Single changes to a nanobody against a glyoxalase-like domain

The target is a glyoxalase-like domain-containing protein from unclassified Chloroflexota.

Target sequence: MSLRVLEVVIDCADHGSVVEFWAAALGYERQEVNEQYVGLVPPQPATPGRPPILFQKVPEPKVVKNRVHLDLAGDVMADEVARLVGLGATVIAERSLGALTWTVMADPAGNEFCVSGG

Starting nanobody: QVQLQESGGGLVQPGGSLRLSCAASGRTTGVANRSWFRQAPGKEREFVAVAAVVIDKTFYADSVQGRFTVSRDDAKNTVYLQMNSLKPEDTAVYYCAIDLRLEDGSSTRYWGQGTQVTVSA

Predicted structure:
């Protein structure tokens, strides 16, 4: 077995607000590739759990909830939710499983993701 | 598509209070967030507080936690910011914002024109 997760690919309509959002949200650096692709890479030095993200322009619009989403953790969930709203995210739901809680959010392009505490 | 009108700004002494209001008109469906930002002279606009409409919860920047309270009156399409224990560093133009979710799931943020708050002896 030799497969490993290299990066996360996100389809998008353009490399505007959604790329800027994720760069700021994760502290990632933007890397231009070509007209179809823009990358976001973690700052050096490399740390575990911070895969690069590649944004691929596609003609298809998003029409339904994503079946794959990022599941993010921060030190204090409420502080991270507030920060992400400031950057352009919207709050969709709050969920729980036993004592675990998390907030479901959408980026400016409508891609759903989750935020939990540390 | 939506128009925002802020009011309630003014001059206040340190330790005082002000209440800002922001009424929305036009399209009022698809509202996700009602929020407040501020911009001090020579600084970037910064987040202050949000009412997350869908889950009916509020979130605050660290600098205002415990002093400011955001609330809403849905019947009037209005969001409020109660500002207590004001400090000189709270001096800024305060902007309200509304995030609307569009049919494709994306969101657009609309801004008010701003209201000046000055905290000075």
């Amino acid at each position: 077995m030799s497969l490993r997760v290299l990066e996360v690919v996100i389809d998008c309509a353009d490399h505007g607000s959604v790329v800027e959002f994720w760069a700021a949200a994760l502290g990632y650096e933007r890397q231009e590739v070509n007209e179809q692709y823009v990358g976001l890479v973690p700052p050096q030095p490399a740390t575990p759990g911070r895969p690069p993200i590649l944004f691929q322009k596609v003609p298809e619009p998003k029409v339904v909830k994503n079946r794959v989403h990022l599941d993010l953790a921060g030190d204090v969930m409420a502080d991270e939710v507030a920060r992400l709203v400031g950057l352009g995210a919207t709050v969709i739901a709050e969920r729980s499983l036993g004592a675990l809680t998390w907030t479901v959010m959408a980026d400016p392009a409508g891609n759903e993701f989750c935020v939990s505490g540390g | 598509q939506v128009q925002l009108q802020e009011s309630g700004g003014g001059l206040v002494q340190p330790g005082g209070s002000l209440r800002l209001s922001c009424a929305a008109s036009g399209r009022t469906t698809g509202v996700a967030n009602r929020s407040w930002f501020r911009q001090a002279p020579g600084k970037e606009r910064e987040f202050v507080a949000v009412a997350a409409v869908v889950i009916d919860k509020t979130f605050y920047a660290d600098s205002v936690q415990g002093r400011f309270t955001v609330s809403r009156d849905d019947a009037k399409n209005t969001v409020y910011l109660q500002m207590n224990s004001l400090k000189p560093e709270d001096t800024a133009v305060y902007y309200c914002a509304i995030d609307l979710r569009l049919e494709d799931g994306s969101s657009t943020r609309y801004w008010g024109q701003g209201t000046q708050v000055t905290v000075s002896a």

The site spans a helix (target A78 to G86), a strand (T90 to E94) and nearby loops. Residues are numbered sequentially along each chain, not by an antibody scheme. All structures and binding effects are computed estimates, and none has been tested experimentally.

1. Upon A52L in CDR2, the complex is predicted to form far less readily than with the starting design. Binder A52 packs against target V91, whereas the leucine variant has no reliable pose. The space beside V91 may fit only a small side chain.

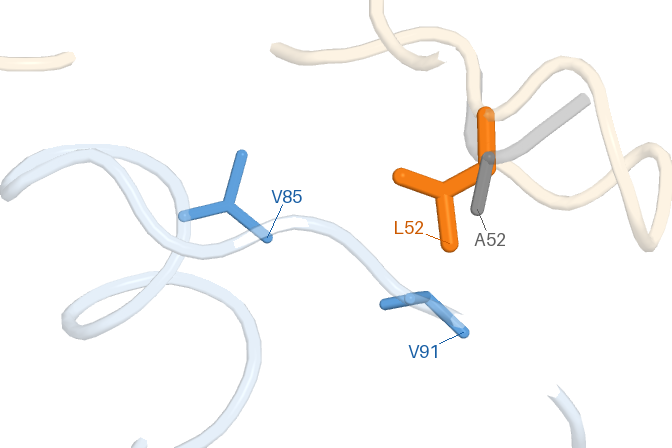
A52L near target V85 and V91, with the old side chain gray, the new one orange and target residues blue. Each close-up shows one of several predicted models, with close polar atoms joined by dashes; a bond that most other predictions lack is treated as absent in the text.

2. Relative to the starting design, D99V in CDR3 greatly weakens the predicted association. Binder D99 rests against target T90, and with valine the nanobody cannot be placed with confidence. The carboxylate may support the shape of CDR3, although this one contact does not establish a cause.

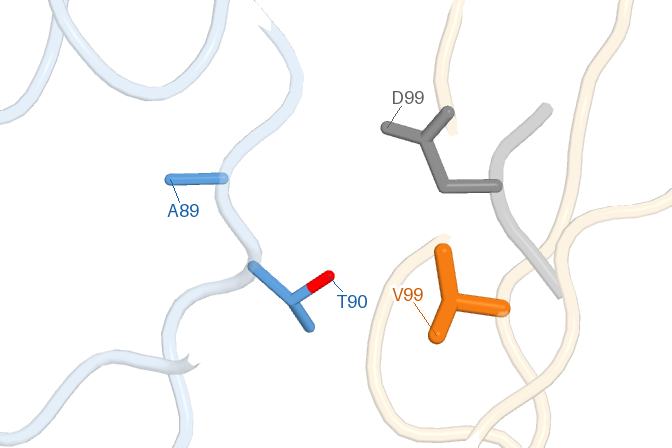
D99V beside target A89 and T90.

3. Predicted binding strength for the R101K variant is lower than for the starting design. In CDR3, R101 lies against target I92, while lysine makes no lasting contact. Both are positive, so arginine's reach and flat guanidinium group probably matter.

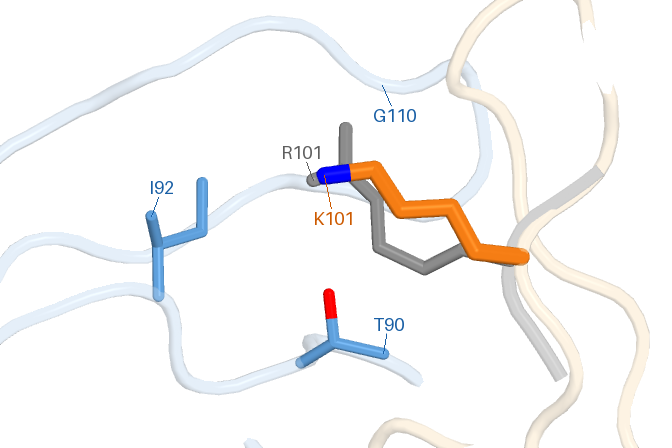
R101K with target T90, I92 and G110.

4. The F59W variant is expected to bind less avidly than the starting design. F59 in CDR2 covers target A78, V81 and A82 on the helix. Tryptophan keeps the first two but trades A82 for V91, suggesting that the larger ring fits the helix less well.

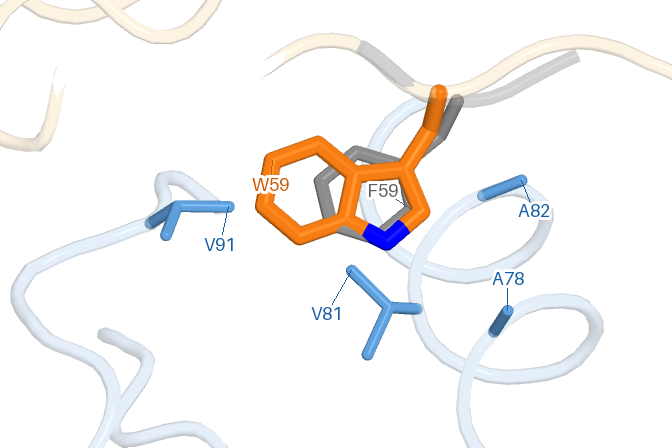
F59W with target A78, V81, A82 and V91.

5. Upon S107L in CDR3, the modeled complex forms about as readily as before, and the change is not kept. Leucine preserves the backbone-to-backbone hydrogen bond with target P108 and adds packing on T90. Elsewhere, binder N33 moves its hydrogen bond from the backbone of target A89 to that of V91, and binder A32 leaves T90. Gains and losses appear to cancel.

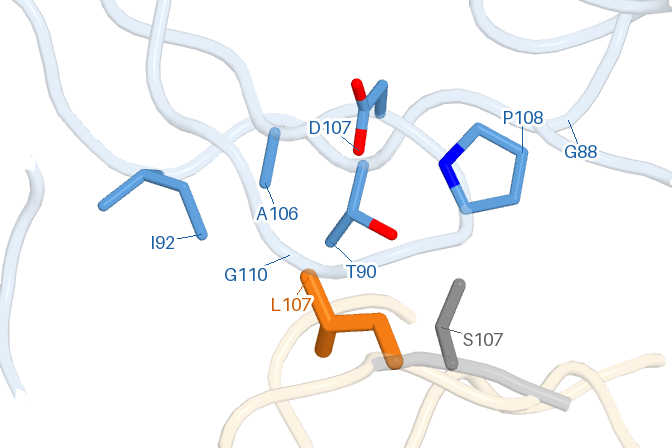
S107L among target residues including T90, D107 and P108.

6. Relative to the starting design, S107H weakens the predicted association. Histidine packs and hydrogen bonds with target T90, but the bond to P108 disappears, as does the contact of binder S106 with target A109. The ring may draw CDR3 away from the backbone of this target loop.

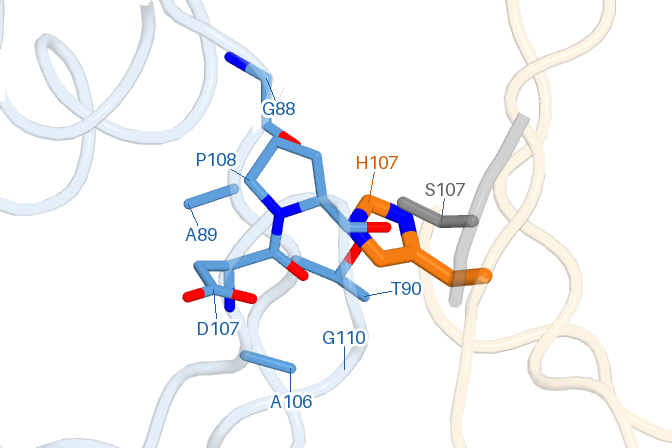
S107H among target residues including T90, P108 and G110.

7. Computed binding strength for the R101S variant is lower than for the starting design. Serine, like lysine, fails to hold the contact with target I92 and is probably too short to do so.

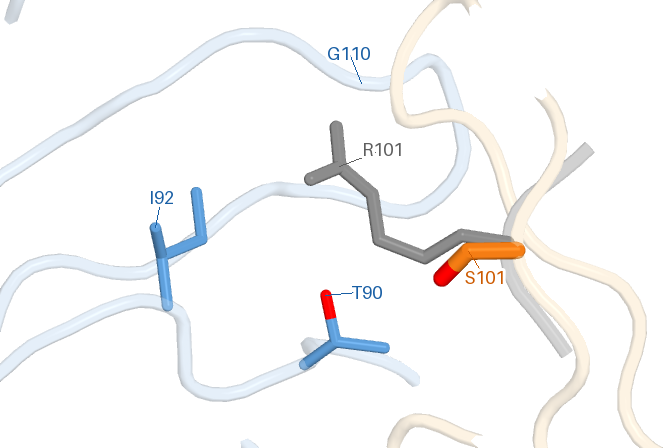
R101S with target T90, I92 and G110.

8. The G105K variant is predicted to bind more avidly than the starting design and becomes the best design so far. This CDR3 glycine only grazes target A109 and G110, whereas lysine lies against V64 and K65, plausibly extending the interface through its long aliphatic stem. Binder I55 also gains contact with target E94. N33 shifts to V91, but it does so in variants 5 and 6 too, so that shift alone does not explain the gain.

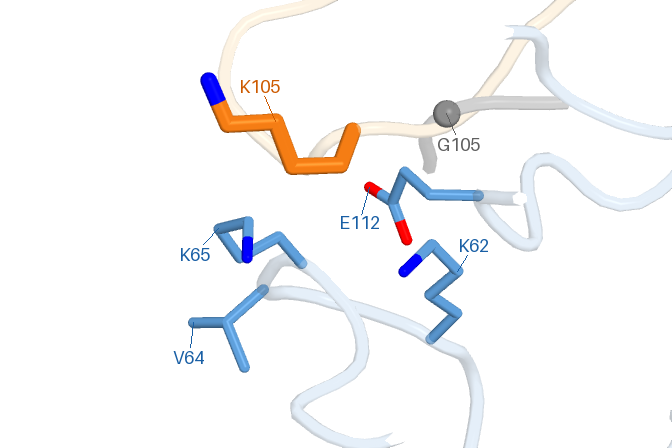
G105K with target K62, V64, K65 and E112.

9. Upon A52D, the complex is predicted to form far less readily than with the best design so far. The alanine contact with target V91 gives way to an uncertain pose. Aspartate, like leucine, adds bulk, and it would also put a charge against a nonpolar side chain.

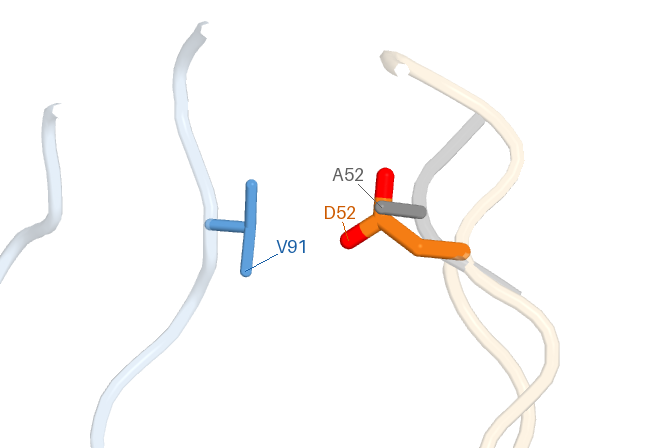
A52D beside target V91.

10. Relative to the best design so far, D99P greatly weakens the modeled association. No dependable pose remains to replace the aspartate's contact with target T90. Proline removes the carboxylate, as valine does, and also constrains the CDR3 backbone.

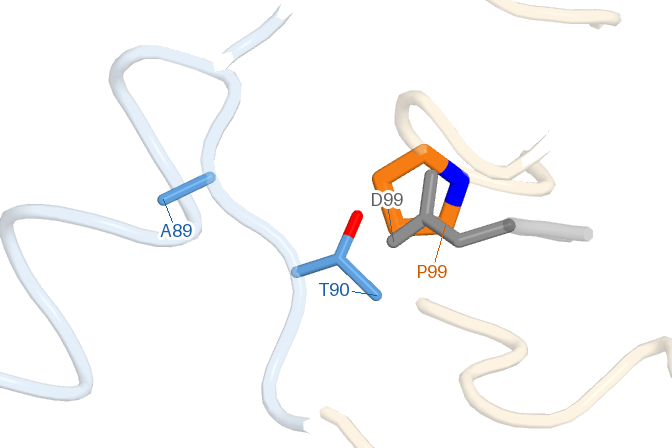
D99P laid onto the earlier design's pose, with target A89 and T90.

11. Predicted binding strength for the I55F variant is lower than for the best design so far. I55 in CDR2 lies along target V91, A93 and E94, and phenylalanine adds I92. However, binder K57 stops packing on E94, and binder F59 trades A82 for V91. The ring appears to gain its contact at the expense of its neighbors.

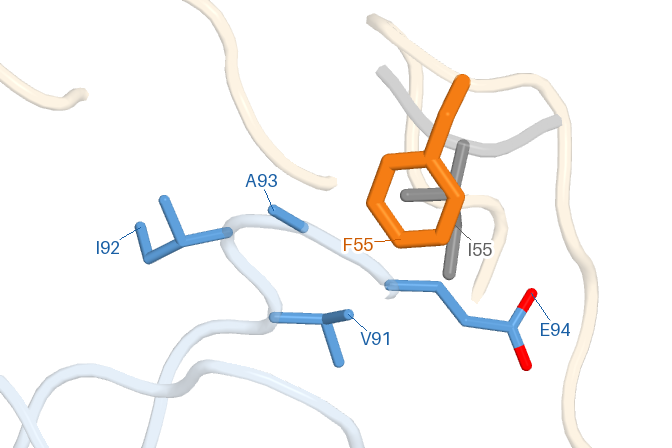
I55F along target V91, I92, A93 and E94.

12. The R109Q variant is expected to bind far less avidly than the best design so far. In that design, R109 of CDR3 hydrogen bonds to the backbone of target V85 and A89 and packs on G88. Glutamine yields no reliable pose. A long, positive side chain with several donors probably suits the exposed carbonyls at the end of the helix.

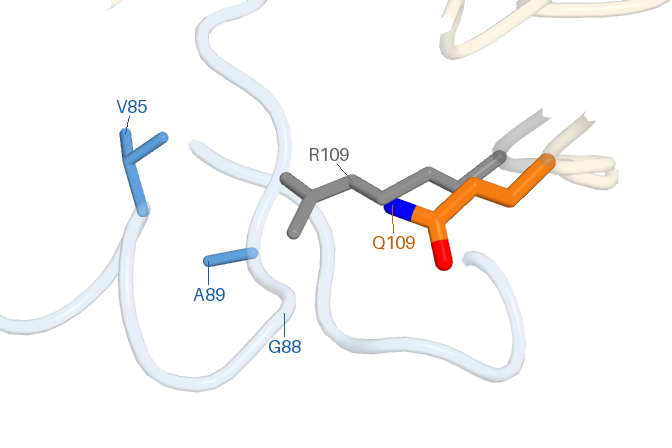
R109Q with target V85, G88 and A89.

13. Upon N33Y in CDR1, the modeled complex forms far less readily than with the best design so far. Binder N33 packs on target T90 and V91 and hydrogen bonds to the V91 backbone. The tyrosine variant cannot be placed with confidence, perhaps because the ring is too large to follow the strand so closely.

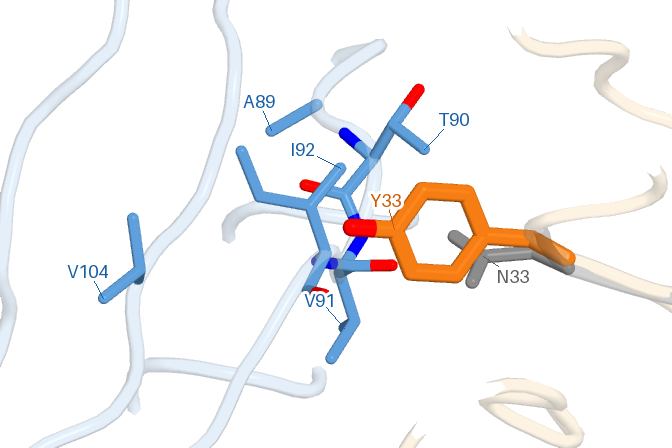
N33Y laid onto the earlier design's pose, with target A89, T90, V91, I92 and V104.

14. Relative to the best design so far, D104L in CDR3 greatly weakens the predicted association. Aspartate touches target V63, while leucine packs on V64 and K65 and forms a backbone hydrogen bond with K62. Binder K105 loses V64, and R109 loses G88. Leucine may displace the neighboring lysine, but the contacts do not fully explain so large a drop.

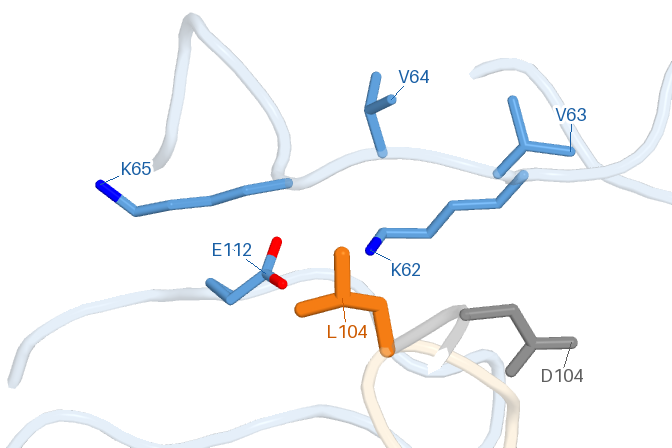
D104L with target K62, V63, V64, K65 and E112.

15. Computed binding strength for the D99W variant is far lower than for the best design so far. The pose is again unresolved, leaving no counterpart to the contact with target T90. Three very different replacements share this result, which points to a need for aspartate's charge or polarity.

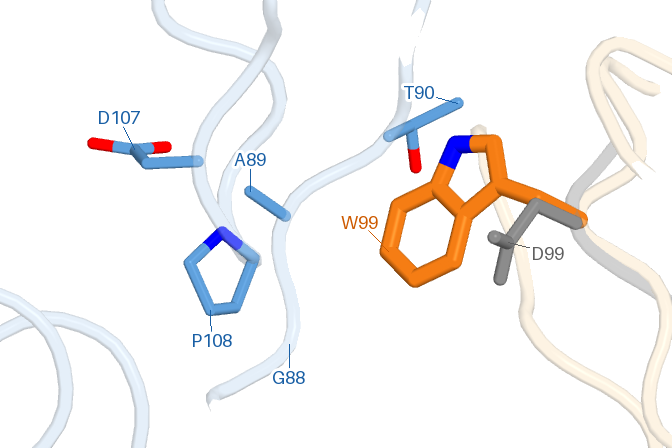
D99W laid onto the earlier design's pose, with target residues including T90, D107 and P108.

16. The S107T variant is predicted to bind more avidly than the best design so far and takes its place, retaining G105K. In the G105K background, serine only brushes the target around T90 and P108. Threonine hydrogen bonds to the backbone of target D107. Unlike leucine or histidine, it keeps a hydroxyl, which its branched shape may help to orient.

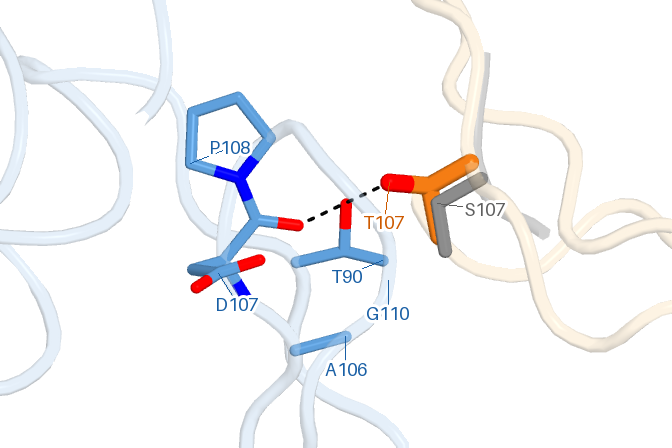
S107T with target T90, A106, D107, P108 and G110.

17. Upon V54N in CDR2, the complex is predicted to form more readily than with the best design so far, and the change is kept. Valine makes only marginal contact with target I92, whereas asparagine hydrogen bonds to its backbone. The amide probably satisfies an exposed polar group on the strand that valine cannot.

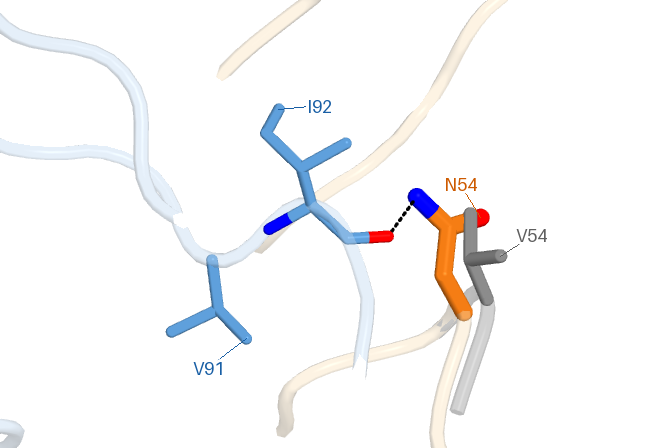
V54N beside target V91 and I92.

The best design overall is G105K/S107T/V54N. It is predicted to bind far more strongly than the starting design, with a confidently modeled interface.

Final nanobody: QVQLQESGGGLVQPGGSLRLSCAASGRTTGVANRSWFRQAPGKEREFVAVAAVNIDKTFYADSVQGRFTVSRDDAKNTVYLQMNSLKPEDTAVYYCAIDLRLEDKSTTRYWGQGTQVTVSA

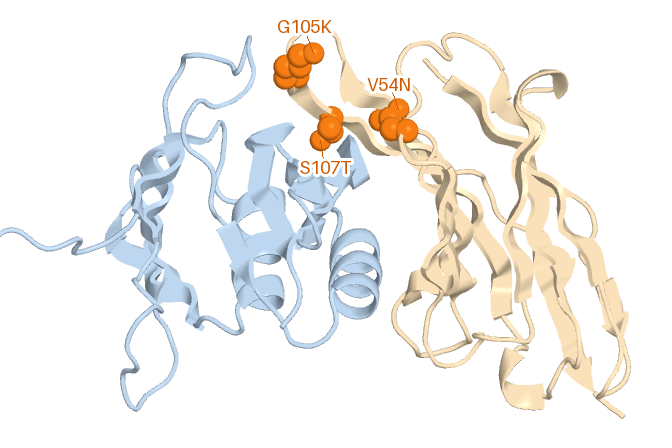
The whole final complex, with the target pale blue, the binder pale orange and the side chains that differ from the start as orange spheres.

The predictions favor a binder that combines close nonpolar packing with hydrogen bonds to the target's backbone. Binder F59 covers the helix together with framework F37 and F47 and with V50 of CDR2, the last three untested here. On the strand, the models prefer a small residue at binder position 52 and isoleucine over phenylalanine at 55. Backbone contacts call for compact polar side chains, namely binder N33 at target V91, N54 at I92 and T107 at D107, and for the longer R109 at V85 and A89.

Binder D99 is best retained beside target T90, as is R101, which in the final model packs on I92, hydrogen bonds to the G110 backbone and forms a salt bridge with E112. Binder K57 pairs with target E94. At the loop from target V63 to K65, the favored arrangement is aspartate at binder position 104 and lysine at 105. The predictions argue against added bulk at binder positions 33, 52, 55 and 59, histidine at 107, nonpolar replacements for D99 or D104, and shorter substitutes for R101 or R109.